User: The target is a bacterial GCN5 family acetyltransferase.

Target sequence: MWDEVLEYRVWCSPHRGAPDEADGNDYYFVFETYDAALTYARQAVGAEEPLALVLQREYIDEPEPGQFLHVRDERITEWPVEFLARPRRTDRTIPDFLAPDAPANRLDILRGVAR

Starting antibody Fv, with heavy (H:) and light (L:) chains each numbered sequentially: VH: QVQLQESGPGLVKPSETLSLTCTVSGGSMFLSSVYWGWIRQPPGKGLEWIGSIYYSGNTYYNPSLKSRVTISVDTSKNQFSLKMNSMTAADTAVYYCARESRLILPITPRHATRAFDYWGQGTLVTVSS VL: QSALTQPPSVSGAPGQRVAISCTGSSADVRRGYRVHWYQQLPRTAPKLLIYGNSNRPSGVPDRFSGSQSGTSASLVITGLQPEDEADYFCQSLDRREKAHVFGTGTKVTVL

Expert: All structures and binding effects here are computed by a model, not measured.

User: What does H:Tyr60His + H:Ala112Asp do?

Expert: H:Tyr60 in CDR-H2 rests against target His15. H:Ala112 in CDR-H3 touches target Trp11 and forms a backbone hydrogen bond with Asp26. Predicted binding is greatly reduced relative to the starting design, which remains the reference. The mutant has no reliable pose, but aspartate plausibly fits badly between an aromatic ring and another acid. Either substitution could contribute.

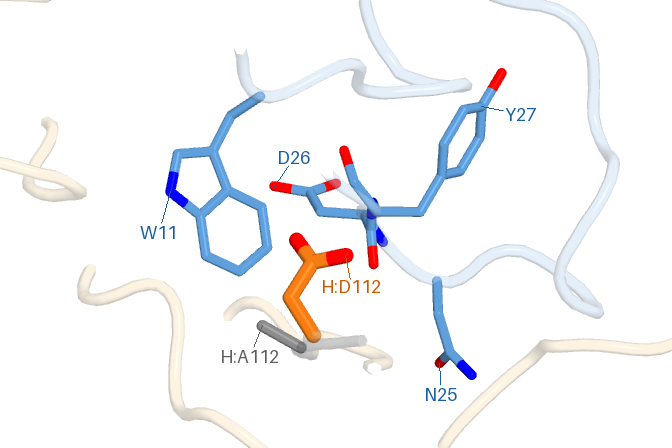
H:Ala112Asp is laid onto the reference pose near target Trp11 and Asp26, with the old side chain gray, the new one orange and target residues blue. These views use one predicted model apiece and draw its polar contacts as dashes; a bond that most other predictions lack is treated as absent in the text.

User: What about H:Arg102Tyr + H:His111Tyr?

Expert: Both sit in CDR-H3. H:Arg102 lies against target Trp11 and forms salt bridges with Asp26 and Glu48, while H:His111 contacts target Ala22 and Tyr27. Predicted affinity falls sharply. The binding geometry becomes uncertain, perhaps because tyrosine cannot replace arginine's charge or is too bulky for the histidine's place.

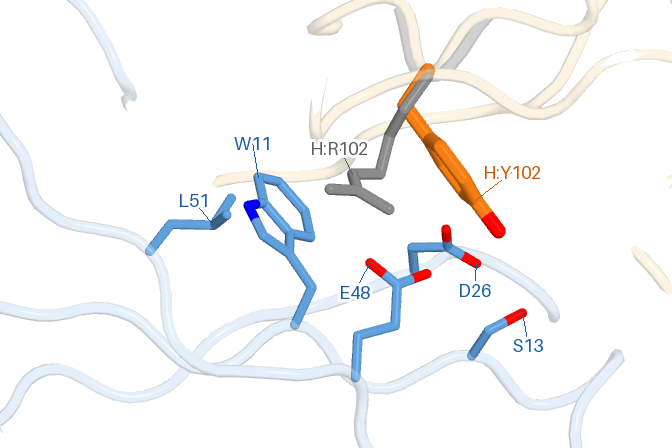
H:Arg102Tyr is overlaid on the reference pose beside target Trp11, Asp26 and Glu48.

User: And H:Ser56Gln + L:Tyr33Arg?

Expert: H:Ser56 in CDR-H2 hydrogen-bonds to target Glu49. L:Tyr33 in CDR-L1 hydrogen-bonds to target Asp20 and touches Asp23 and Gly24. Predicted binding is essentially unchanged, so the reference stays. The glutamine finds no lasting partner, and the arginine only grazes Asp23. L:Arg95 gains a salt bridge to target Asp23, while H:Phe30 and H:Ser32 lose contacts with target Glu78, Pro80 and Phe83. These gains and losses may cancel.

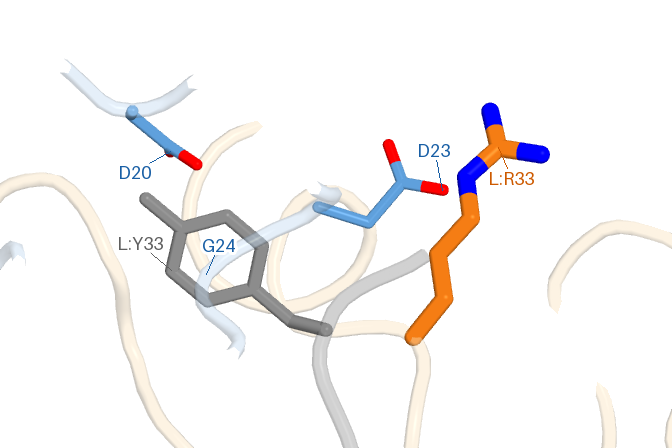
L:Tyr33Arg is shown with target Asp20, Asp23 and Gly24.

User: How does H:Phe30Glu + H:Ala112Ser + H:Arg114Gly fare?

Expert: H:Phe30 in CDR-H1 meets target Phe83, and H:Ala112 sits at target Trp11 and Asp26. H:Arg114 in CDR-H3 forms salt bridges with target Asp26 and Glu48. The combination is predicted to diminish binding greatly. No dependable pose emerges. Losing an aromatic contact and a positive charge, while adding an acid against an acidic site, probably all matter, though their effects cannot be separated.

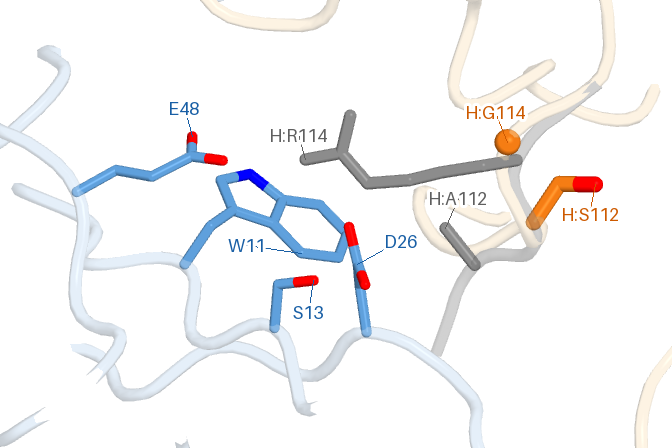
H:Ala112Ser + H:Arg114Gly is placed on the reference pose near target Trp11, Asp26 and Glu48.

User: What happens with H:Arg110His + H:Arg114Ile?

Expert: H:Arg110 in CDR-H3 lies along target Tyr28, their backbones hydrogen-bonded, and H:Arg114 pairs with target Asp26 and Glu48. This mutant is expected to reduce affinity. Its contacts are uncertain, but isoleucine, like glycine, cannot form the salt bridges of H:Arg114, which may explain part of the loss.

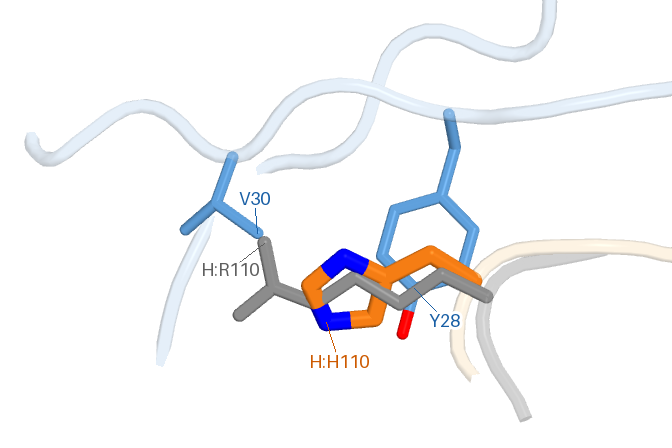
H:Arg110His appears beside target Tyr28 and Val30.

User: What about H:Thr108Val?

Expert: H:Thr108 in CDR-H3 has no consistent target contact. Predicted affinity rises, and this mutant becomes the reference. The valine only brushes target Asn25, but contacts appear elsewhere: H:Tyr55 hydrogen-bonds to target Glu82, H:His111 meets target Asn25, and L:Arg34 forms a salt bridge with target Asp23. Exchanging a hydroxyl for a methyl may therefore act indirectly, by changing how the loop sits.

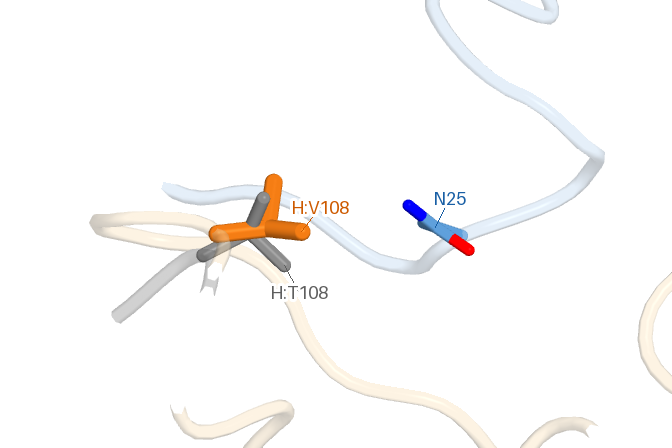
H:Thr108Val is shown next to target Asn25.

User: And H:His111Gly?

Expert: In this reference, H:His111 rests against target Asn25 and Tyr27 and hydrogen-bonds to Asn25. Predicted binding is greatly reduced by this one substitution. The model cannot place the mutant reliably. Glycine removes the ring and adds backbone flexibility, so both lost contacts and a looser CDR-H3 are plausible causes.

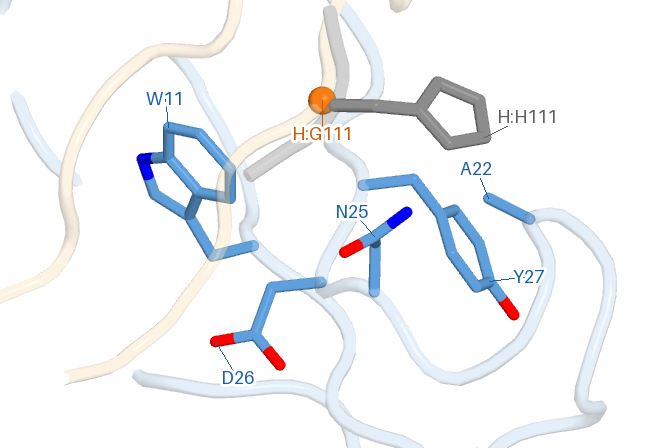
H:His111Gly is shown among target Ala22, Asn25 and Tyr27.

User: What does H:Tyr55Asp + H:Arg102Gly + L:Lys98Arg do?

Expert: H:Tyr55 in CDR-H2 hydrogen-bonds to target Glu82, H:Arg102 engages target Trp11, Asp26 and Glu48, and L:Lys98 in CDR-L3 touches target His15. Predicted affinity falls steeply, and no trustworthy pose remains. Removing the arginine's salt bridges is a likely cause, and an aspartate near Glu82 could add repulsion.

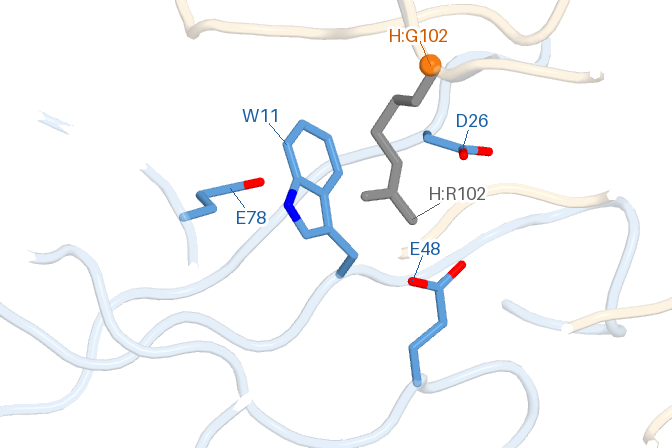
H:Arg102Gly is laid onto the reference pose with target Trp11, Asp26 and Glu48.

User: How about H:Arg102Lys + L:Arg34Ser + L:Arg95Pro?

Expert: Each arginine pairs with target acids: H:Arg102 with Asp26 and Glu48, L:Arg34 in CDR-L1 with Asp23, and L:Arg95 in CDR-L3 with Asp20. The set is expected to reduce affinity severely. Its pose is unresolved. Lysine keeps the charge but may not reproduce the fit of arginine's flat guanidinium group. Two light-chain charges also disappear, so lysine alone cannot be blamed.

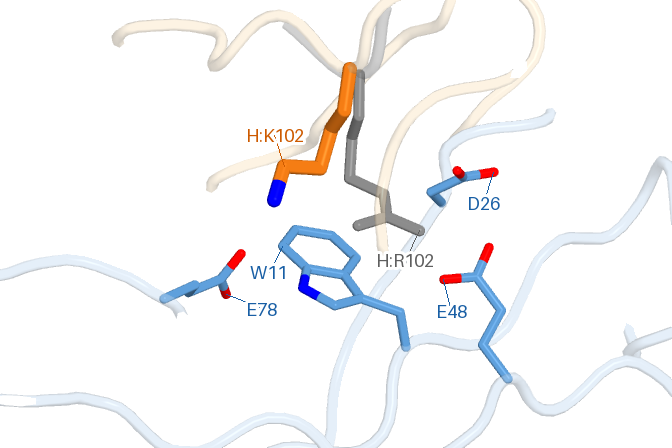
H:Arg102Lys is overlaid on the reference pose near target Trp11, Asp26 and Glu48.

User: What about H:Ala112Gly alone?

Expert: The alanine touches target Trp11 and shares a backbone hydrogen bond with Asp26. Predicted binding is reduced. Glycine keeps the hydrogen bond but loses the Trp11 contact, and H:Tyr55, H:Arg114 and L:Lys98 also lose contacts. Alanine's methyl probably fills a small space against the tryptophan and steadies the backbone.

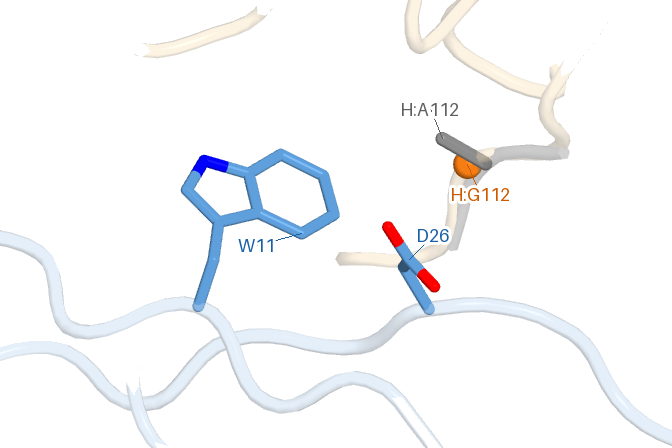
H:Ala112Gly appears with target Trp11 and Asp26.

User: And L:Arg34Asn + L:Arg95Val + L:Ala99Lys?

Expert: L:Arg34 pairs with target Asp23 and hydrogen-bonds to Asn25, L:Arg95 pairs with target Asp20, and L:Ala99 in CDR-L3 has no stable contact. The mutant is predicted to diminish binding. Asparagine retains the Asn25 bond, but both salt bridges vanish. Valine only skims target Pro14, Asp20 and Gly24, and lysine just reaches target His15. Positive charge apparently needs to sit where it can meet the acids.

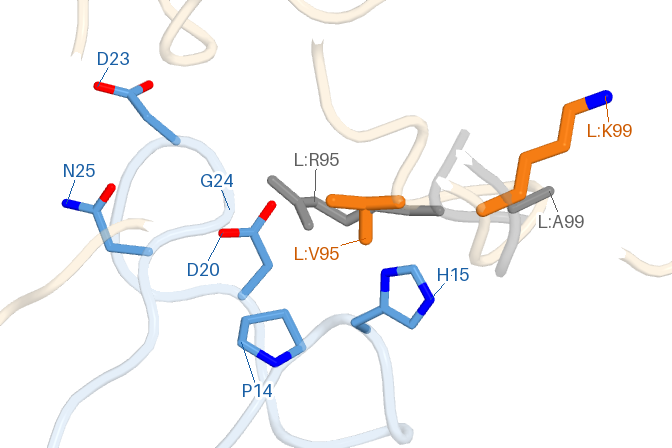
L:Arg95Val + L:Ala99Lys is shown with target Pro14, His15, Asp20 and Gly24.

User: What happens with H:Leu31Phe + H:Arg102Ala + H:Ala112Pro?

Expert: H:Leu31 in CDR-H1 makes no lasting contact, whereas H:Arg102 and H:Ala112 both engage target Trp11 and Asp26. Predicted affinity falls far below that of the reference. With no reliable pose, the reasons are inferred: alanine cannot form salt bridges, and proline lacks the amide hydrogen used in backbone pairing.

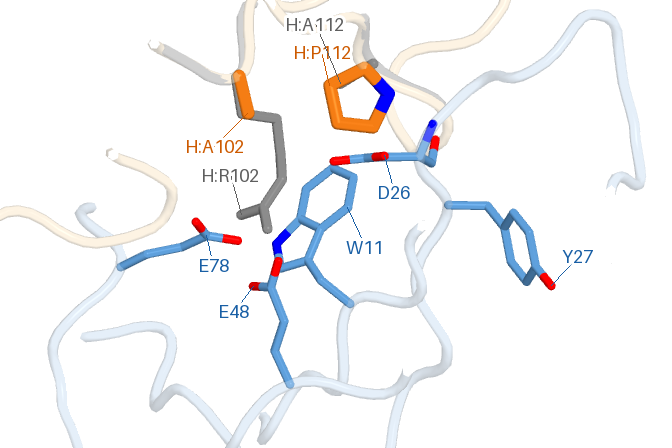
H:Arg102Ala + H:Ala112Pro is placed on the reference pose beside target Trp11, Asp26 and Glu48.

User: How does H:Ser32Val + L:Tyr33Lys fare?

Expert: H:Ser32 in CDR-H1 touches target Leu51, and L:Tyr33 now rests on target Asp23. The pair is predicted to boost binding and is carried into the reference. Valine contacts both Leu51 and target Pro80, while lysine hardly reaches Asp23. H:Tyr55 loses its bond to target Glu82, and L:Leu93 leaves target His15. A better match to the nonpolar Leu51 and Pro80 patch is plausible, though lysine's charge may also help near the acidic loop.

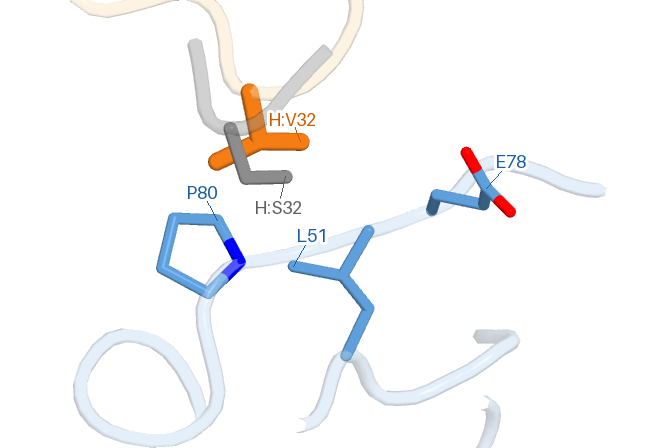
H:Ser32Val is shown against target Leu51, Glu78 and Pro80.

User: What about H:Tyr60His + L:Gly32Asn + L:Arg95His?

Expert: H:Tyr60 contacts target His15, and L:Gly32 in CDR-L1 grazes target Asp23. L:Arg95 forms a salt bridge with target Asp20 and lies across Asp23 and Gly24. Predicted binding is reduced. Yet H:His60 touches target His15 and Arg16, L:Asn32 makes backbone hydrogen bonds with Asp23 and Gly24, and L:His95 hydrogen-bonds to Asp20. These contacts may not repay the lost salt bridge, since histidine is mostly uncharged at neutral pH.

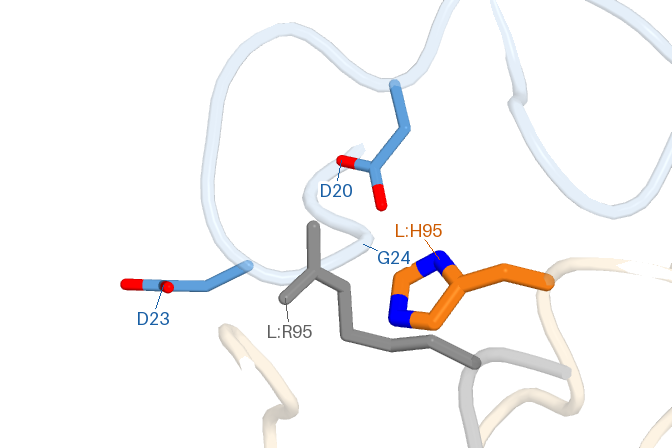
L:Arg95His appears beside target Asp20, Asp23 and Gly24.

User: And H:Ile104Leu + H:Thr113Val + L:Glu97Leu?

Expert: In CDR-H3, H:Ile104 touches target Trp11 and H:Thr113 has no consistent contact. Neither does L:Glu97 in CDR-L3. The mutant is expected to enhance affinity and becomes the reference. H:Leu104 stays on Trp11, H:Val113 brushes target Asn25, and L:Leu97 still has no partner. H:Arg102 gains packing against target Asp26, while H:Arg114 leaves target His15 and L:Arg34 loses its Asn25 bond. The contacts do not clearly explain the gain, though removing a negative charge may suit this acidic site.

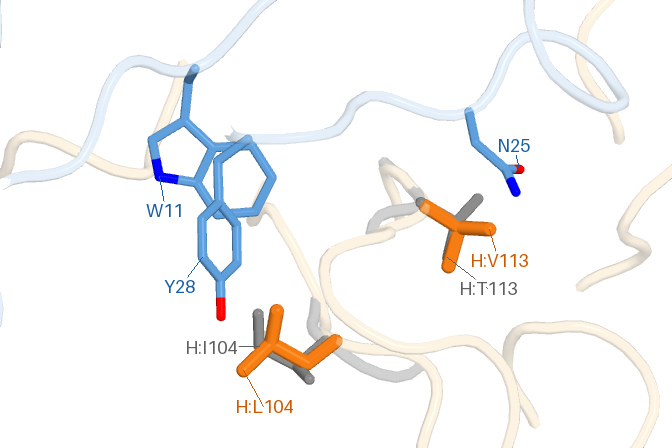
H:Ile104Leu + H:Thr113Val is shown with target Trp11, Asn25 and Tyr28.

User: Which design is best overall?

Expert: It carries H:Ser32Val + H:Ile104Leu + H:Thr108Val + H:Thr113Val + L:Tyr33Lys + L:Glu97Leu. Its predicted binding is greatly improved over the start, and its interface is modelled with confidence.

Final sequence: VH: QVQLQESGPGLVKPSETLSLTCTVSGGSMFLVSVYWGWIRQPPGKGLEWIGSIYYSGNTYYNPSLKSRVTISVDTSKNQFSLKMNSMTAADTAVYYCARESRLLLPIVPRHAVRAFDYWGQGTLVTVSS VL: QSALTQPPSVSGAPGQRVAISCTGSSADVRRGKRVHWYQQLPRTAPKLLIYGNSNRPSGVPDRFSGSQSGTSASLVITGLQPEDEADYFCQSLDRRLKAHVFGTGTKVTVL

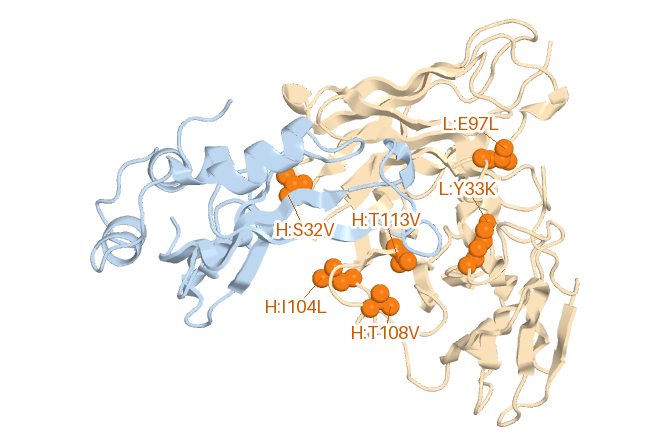
The whole final complex is shown with the target pale blue, the binder pale orange and side chains that differ from the start as orange spheres.

User: What does this target want from a binder?

Expert: The predictions favor a CDR-H3 whose backbone pairs with the target strand at Asp26 and Tyr28, through H:Ala112 and H:Arg110. Single substitutions support keeping the ring of H:His111 against target Asn25 and Tyr27, and the methyl of H:Ala112 against target Trp11, which nonpolar H:Leu104 also covers.

They also favor arginines facing the target's acids: H:Arg102 at Asp26 and Glu48, H:Arg114 at Asp26, L:Arg34 at Asp23 and L:Arg95 at Asp20. Every mutant replacing one has lower predicted affinity, although each includes other substitutions.

Around this core, the preferred design sets nonpolar H:Phe30 and H:Val32 on the target's Leu51, Pro80 and Phe83 patch, and aromatic H:Tyr35 and H:Tyr60 on target His15. Modest changes at the edge, such as H:Thr108Val, can help. The predictions argue against glycine or proline at CDR-H3 contact positions, added acids at the interface, and trading salt bridges for neutral contacts.